Student: A histidine sits one helical turn from a leucine, in a site otherwise rich in charged side chains. The target is a HEPN domain-containing protein from Chloroflexota, and the binder is an antibody Fv.

Target sequence: MSRFIPAAERIRRAHKLILKARDLPVPAEFGKYNLTYIAEVKDLLQQARDLVKFIPYTPTATDEMKAEVKQIFEDADLANQELLH

Starting heavy chain (HC) and light chain (LC): VH: DVQLQESGPSLVKPSQTLSLTCSVTGDSVSNKRRSWIRKFPGNRLEYMGFVGQDGKAYYNPSLKSRISITRDTSKNQYYLDLNSVTTEDTATYYCANYNYDYWGQGTLVTVSA VL: DIVLTQSPATLSVTPGNSVSLSCRASQSVVFLLHWYQQKSHESPRLLIKYADERLSGIPSRFSGSGSGTDFTLSINSVETEDFGMYFCQQTRQTYSTFGGGTKLEIK

In silico complex, binder last:
Amino acid sequence: MSRFIPAAERIRRAHKLILKARDLPVPAEFGKYNLTYIAEVKDLLQQARDLVKFIPYTPTATDEMKAEVKQIFEDADLANQELLH
Amino acid sequence: DVQLQESGPSLVKPSQTLSLTCSVTGDSVSNKRRSWIRKFPGNRLEYMGFVGQDGKAYYNPSLKSRISITRDTSKNQYYLDLNSVTTEDTATYYCANYNYDYWGQGTLVTVSA
Amino acid sequence: DIVLTQSPATLSVTPGNSVSLSCRASQSVVFLLHWYQQKSHESPRLLIKYADERLSGIPSRFSGSGSGTDFTLSINSVETEDFGMYFCQQTRQTYSTFGGGTKLEIK
């Protein structure tokens, strides 16, 4: 592990992971109850959360960064609800 | 592949309910957020709301007391009901996908006595 | 709500010239900003998604740039088929909002 990823780039990647989860094809077999689909959605959403979860606790975190991280967690929770329920 | 098609009346009287149907082909209606958008005379677009993949609806706050968006997965359709219309609701109404790459052709609805 | 302000409201251009259309957001939309073209009597057509991703089938003379609050749609060497309305849209919020549009017209 030798690479630092700036907070702005972590935020961008987290948004892209949530969008990727929303773009996953819903399987013909079992639809949203397909276990591989469920696991893949949850994994992408958790990766998005993990990218940004420590940003608010850094010394340089701005109020804007904290608000954006909160938004990403809300977006991930909404995606989980919409896609899997 | 994917097509969306609006249908419904082109003329509605004030105080009545405007009801439109969007028929979806080439995809299941439950696979994407399904939106309603309208374009007023003068080219202003207004996002009205959507029904989510889980069947819950979310509305533009300016319309919240008057709007209902629902779907029927067995018919592969979703619907707009807009209550208590006035002449200010005259617009072209579009159905569209979440990623907005597919729009219906639009249907002009005139609200007039 | 995030307000999107498009400028100019009208842009007159001679075919062959290049133009830039502006969209400014009242708060950051990160990269969740999309560009549409709408010609008379047609549905909106998505040109650019996520600030700079041109959709398949869209001519390479269209390009998008920007992030945060300031976004630009560029059209190199405008062709007569390009005239019409252009709208930006943000999808950072649960409800989307649209800009007021820029009319691109022949000079």

How do they meet?

Tutor: All structures and binding effects here are computed, with nothing measured at the bench. Numbering is sequential along each chain.

LC Val30 rests against that histidine, target His15, and LC Tyr50 against the leucine, Leu19. LC Phe31 covers both, plus target Arg12 and Lys16. Salt bridges join HC Arg33 to target Glu82, LC Glu53 to target Lys16, and LC Arg92 to target Glu68. Each step is compared with the current lead, initially this design.

Student: How would you categorise the mutation HC N31L?

Tutor: As strongly affinity-reducing, by prediction. HC Asn31, in CDR-H1, lies against target Val26, and with leucine the antibody cannot be placed reliably. Leucine would seem a natural partner for valine, so the contact doesn't explain this.

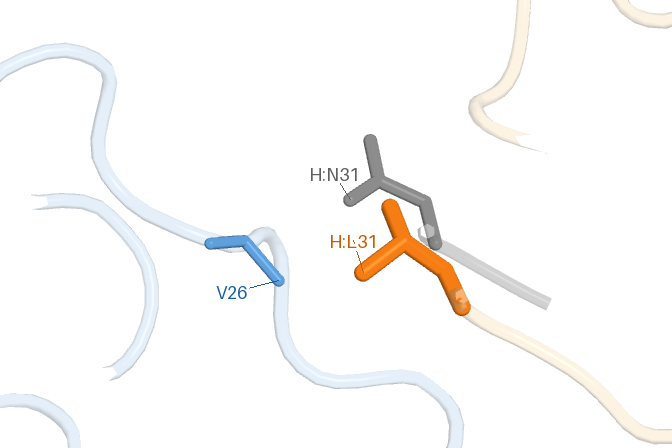
HC N31L near target Val26, with the old side chain gray, the new one orange and the target blue. Dashes in these pictures mark polar contacts in a single prediction; the text goes by what most predictions agree on, which may be fewer bonds.

Student: Is HC N31L with HC R33D and Y98Q a gain or a loss?

Tutor: A large predicted loss. It replaces the Arg33 that pairs with target Glu82 and the CDR-H3 tyrosine against target Arg22, and no convincing binding mode emerges. Aspartate might repel Glu82, but N31L already does badly alone.

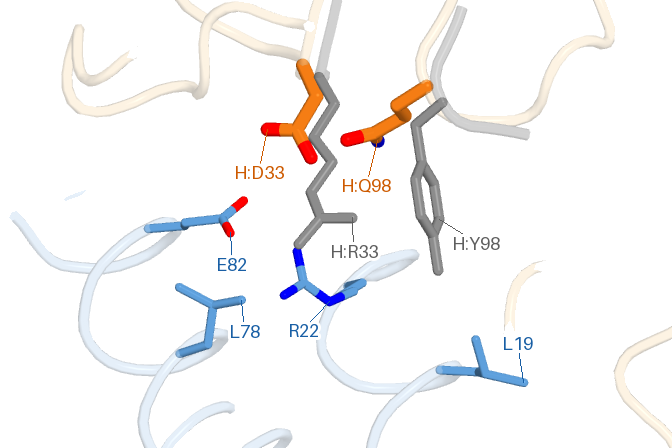
HC Y98Q and R33D, overlaid on the earlier pose near target Arg22 and Glu82.

Student: Is the LC S28R, L32Y, Y50D variant predicted to bind more strongly?

Tutor: No, far more weakly, with its position uncertain. In the current lead, LC Ser28 grazes target Glu64, LC Leu32 grazes His15 and Leu19, and LC Tyr50 leans on Leu19. A carboxylate may suit that nonpolar spot poorly, though the mutations cannot be separated.

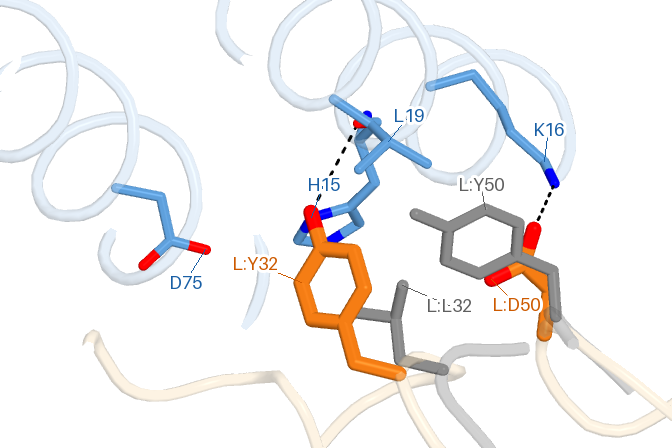
LC L32Y and Y50D near target His15, Lys16 and Leu19.

Student: How would you describe the impact of HC R33H?

Tutor: Very negative, the prediction suggests. HC Arg33 pairs with target Glu82 despite lying near the positive target Arg22, and the histidine variant has no dependable placement. Shorter and mostly uncharged, histidine probably cannot sustain that salt bridge.

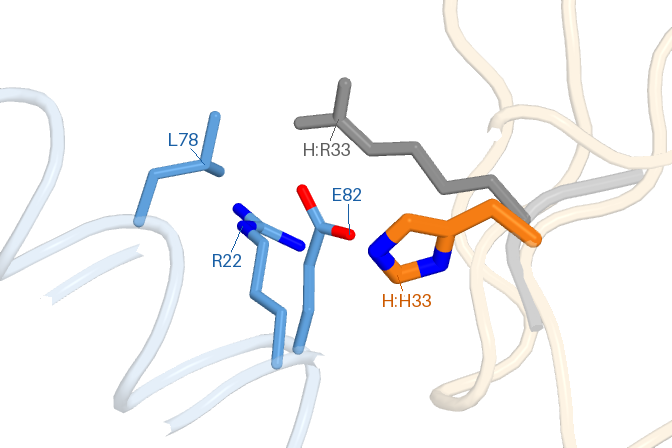
HC R33H, overlaid on the earlier pose near target Arg22 and Glu82.

Student: Which category fits HC Q53H and D54N with LC V29I?

Tutor: Affinity-reducing, as modelled. In CDR-H2, His53 settles against target Glu82 and Leu83, which glutamine only brushes. HC Asn54 stays against Glu82, but loses the aspartate's hydrogen bond to target Gln81 and its backbone hydrogen bond with Glu82. LC position 29 makes no lasting contact either way, and LC Phe31 leaves target Leu19. These losses may outweigh the added packing.

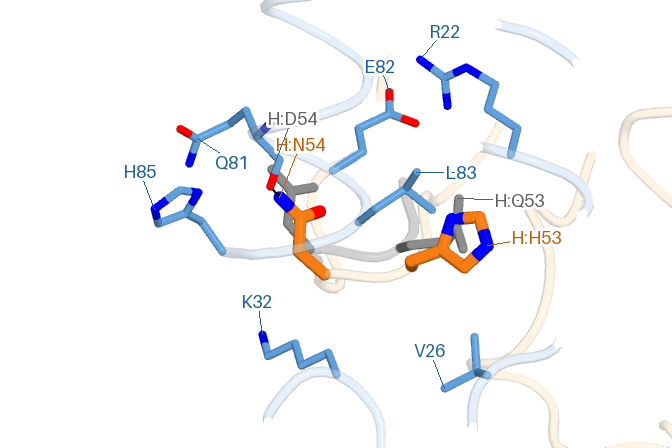
HC D54N and Q53H near target Gln81, Glu82 and Leu83.

Student: Does HC F50V come out as a gain or a loss?

Tutor: A large loss in computed binding, with no trustworthy pose. HC Phe50, in CDR-H2, only skims target Glu82, so direct contact explains little. Its ring may support the neighbouring loops in a way the smaller valine cannot.

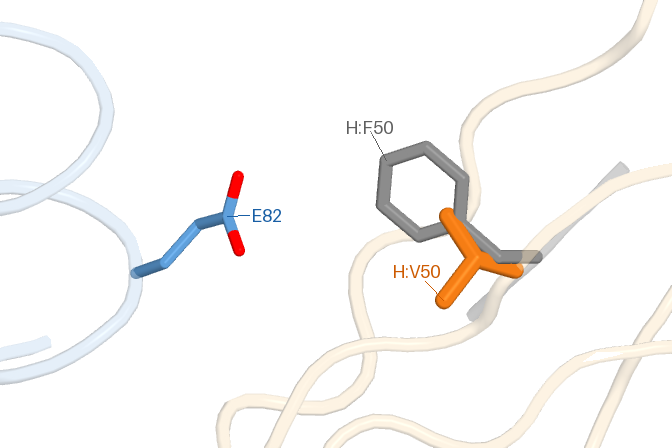
HC F50V, overlaid on the earlier pose near target Glu82.

Student: Should HC N31L, Q53L and Y98R together bind more strongly?

Tutor: No, much weaker binding is expected. The original residues meet target Val26, the edge of Glu82 and Leu83, and Arg22; where their replacements sit is unclear. A new arginine could repel Arg22, but N31L again confounds the reading.

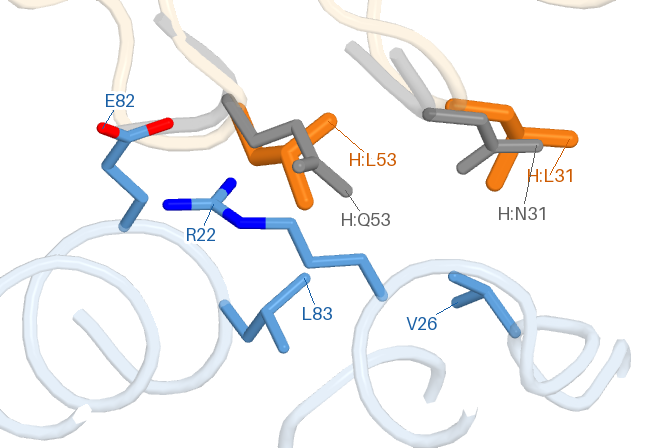
HC Q53L and N31L, overlaid on the earlier pose near target Val26, Glu82 and Leu83.

Student: What is the impact of HC N99P and Y100F with LC V30I?

Tutor: Strongly negative, by prediction. Neither CDR-H3 residue steadily touches the target in the current lead, while LC Val30 meets target His15. The variant finds no clear docking position. Proline might distort the loop, or isoleucine crowd the histidine, but both are guesses.

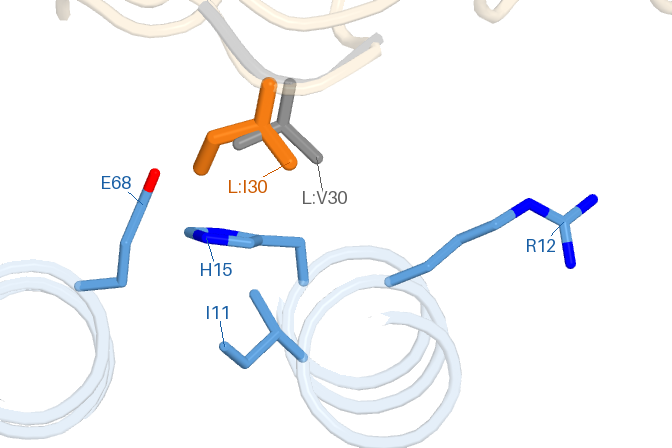
LC V30I near target Arg12, His15 and Glu68.

Student: How would you classify LC L32F?

Tutor: As affinity-enhancing in the prediction, so it becomes the current lead. Where leucine scarcely reaches target His15 and Leu19, this CDR-L1 phenylalanine presses against both. Its broad, nonpolar ring plausibly fills spare room there. Elsewhere, HC Arg33 adds packing against target Glu82, while HC Asp54 loses its backbone hydrogen bond with Glu82 and sits close to that like charge.

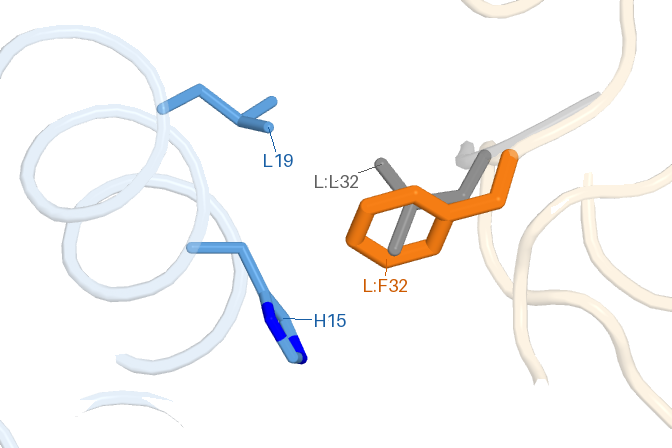
LC L32F beside target His15 and Leu19.

Student: Are HC Q53R and D54N with LC T91V a gain or a loss?

Tutor: A predicted loss. HC Arg53 trades glutamine's packing on target Glu82 for contact with Leu83 and a hydrogen bond to target Tyr37. HC Asn54 keeps only a faint touch on Glu82, and HC Arg33 loses its packing there. LC position 91 stays out of contact, while LC Asp52 gains a salt bridge to target Arg12. Loosening around Glu82 may cost more than the new contacts repay.

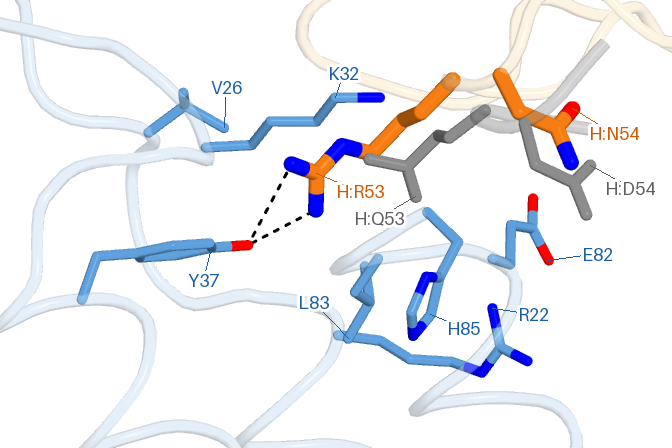
HC Q53R and D54N near target Tyr37, Glu82 and Leu83.

Student: Is stronger binding predicted for HC N31I, R33Y and D54H?

Tutor: No, far weaker. These replace the contact with target Val26 and two partners of target Glu82, leaving the complex poorly defined. Tyrosine cannot supply arginine's salt bridge, which is one possible cause among several.

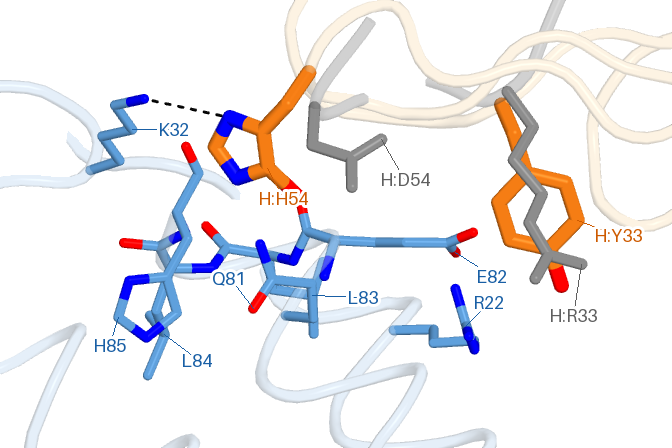
HC D54H and R33Y near target Arg22, Gln81 and Glu82.

Student: What effect do HC R33H, K56R and Y58W have?

Tutor: A very negative one on modelled binding, with no reliable arrangement. HC Lys56 and Tyr58 only brush target Gln81 and Leu78, respectively. Enlarging them does not appear to make up for replacing the arginine opposite Glu82.

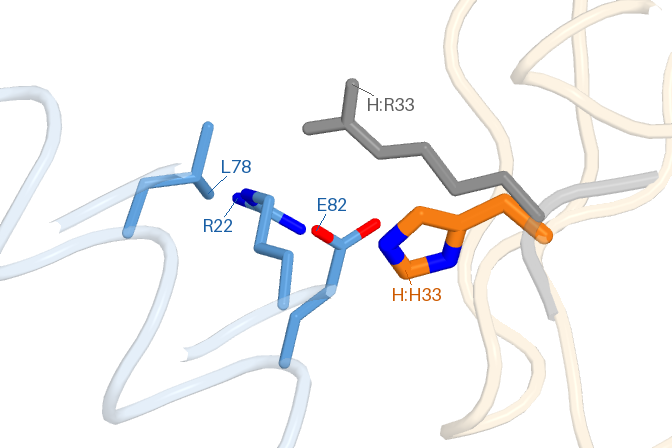
HC R33H, overlaid on the earlier pose near target Arg22, Leu78 and Glu82.

Student: How would you categorise HC S28L with LC V29I and Y95N?

Tutor: As predicted to enhance affinity, and all three join LC L32F in the current lead. None of these positions holds a steady target contact before or after, so their contacts don't explain the gain. They might adjust loop shape, but no single mutation can take the credit.

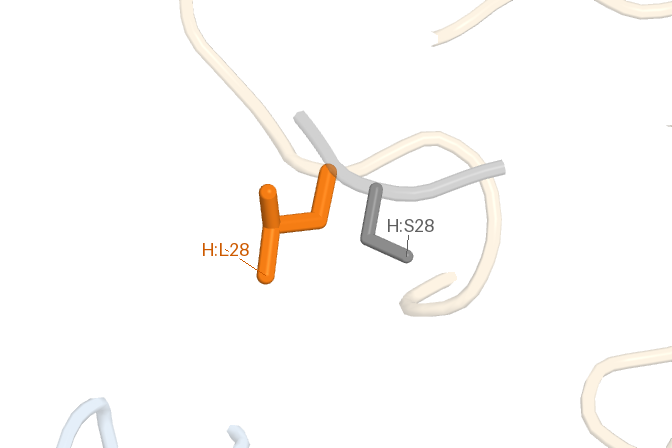
HC S28L, with no target residue near enough to draw.

Student: Is HC F50R with LC F31Y and F32T a gain or a loss?

Tutor: A large computed loss, with the binding geometry unresolved. In the current lead, LC Phe31 covers target Arg12, His15 and Lys16, and LC Phe32 covers His15 and Leu19. Threonine probably cannot fill the latter space, but HC Phe50, at the fringe of target Glu82, is also sensitive to replacement.

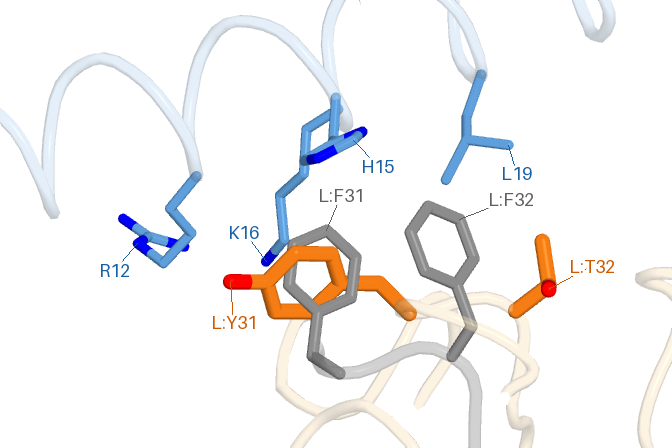
LC F31Y and F32T near target Arg12, His15, Lys16 and Leu19.

Student: Should HC S30G and K56N with LC Q93T bind more strongly?

Tutor: No, predicted binding is comparable, so the current lead stays. Neither the old nor the new residues engage the target consistently. HC Asp54 regains its hydrogen bond to target Gln81, and HC Tyr98 its contact with target Arg22, without evident benefit.

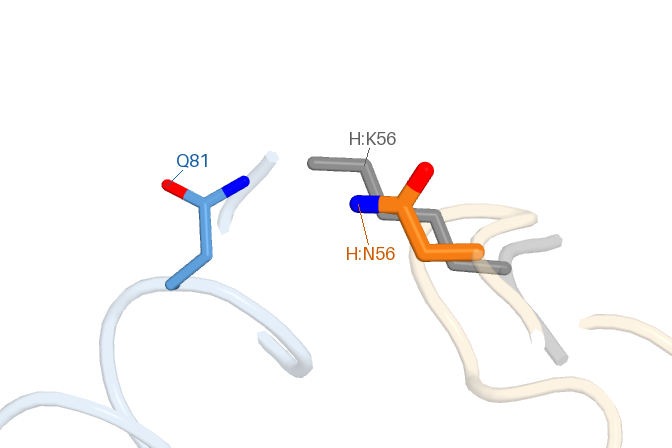
HC K56N near target Gln81.

Student: How would you describe the impact of LC F32Q?

Tutor: Strongly negative, according to the prediction. Phenylalanine lies against target His15 and Leu19, whereas glutamine just grazes His15. A flexible, polar amide seems a poor substitute for the ring's flat packing surface.

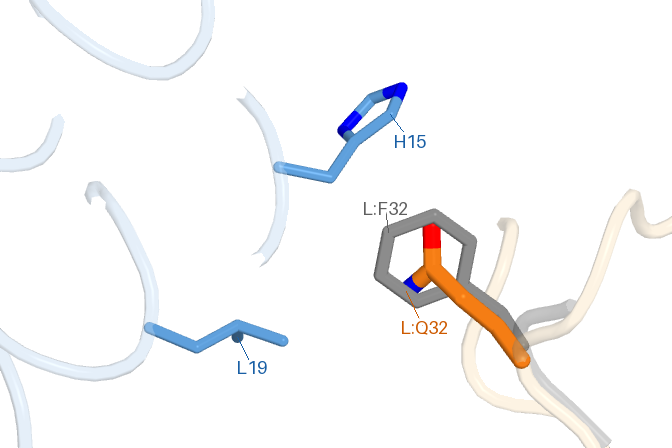
LC F32Q beside target His15 and Leu19.

Student: Which category fits HC R33N?

Tutor: Sharply affinity-reducing, as computed. Arginine forms the salt bridge to target Glu82, and with asparagine no credible complex emerges. As with histidine, the side chain probably lacks both the reach and the charge.

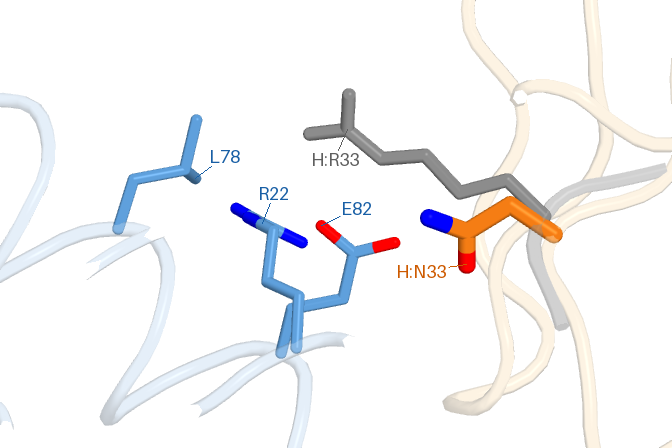
HC R33N, overlaid on the earlier pose near target Arg22 and Glu82.

Student: Which design is best overall?

Tutor: The one carrying HC S28L with LC V29I, L32F and Y95N. Its predicted binding is far better than the starting design's, with moderate confidence in the interface.

Its sequence: VH: DVQLQESGPSLVKPSQTLSLTCSVTGDLVSNKRRSWIRKFPGNRLEYMGFVGQDGKAYYNPSLKSRISITRDTSKNQYYLDLNSVTTEDTATYYCANYNYDYWGQGTLVTVSA VL: DIVLTQSPATLSVTPGNSVSLSCRASQSIVFFLHWYQQKSHESPRLLIKYADERLSGIPSRFSGSGSGTDFTLSINSVETEDFGMYFCQQTRQTNSTFGGGTKLEIK

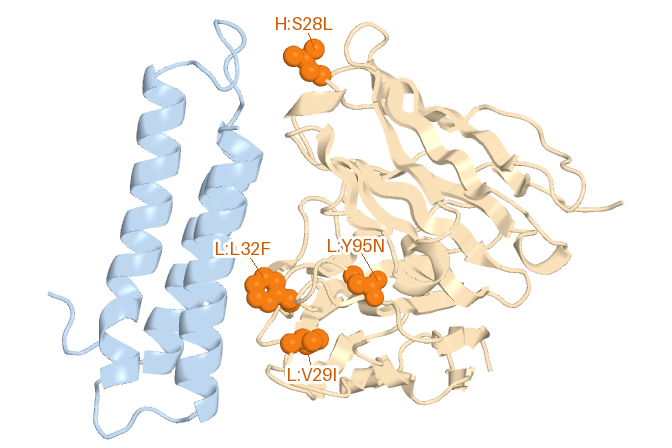
The whole final complex, with the target pale blue, the binder pale orange and the changed side chains as orange spheres.

Student: What does this target want from a binder?

Tutor: The predictions favor aromatic packing around target His15 and Leu19. At LC position 32, phenylalanine outdoes both leucine and glutamine, while tyrosine and threonine appear only in losing combinations. LC Phe31 and Tyr50 complete that patch. Around it, LC Asp52, Glu53 and Arg92 offer opposite charges to target Arg12, Lys16 and Glu68, respectively, though no step probes those pairs.

On the heavy chain, they favor a long, positive Arg33 facing target Glu82, with Phe50 retained nearby and Asn31 against target Val26. Keeping HC Asp54 also looks prudent, on evidence from combinations alone. They argue against short or neutral replacements for HC Arg33, leucine at HC position 31, valine at HC position 50, and a polar amide in place of the ring at LC position 32.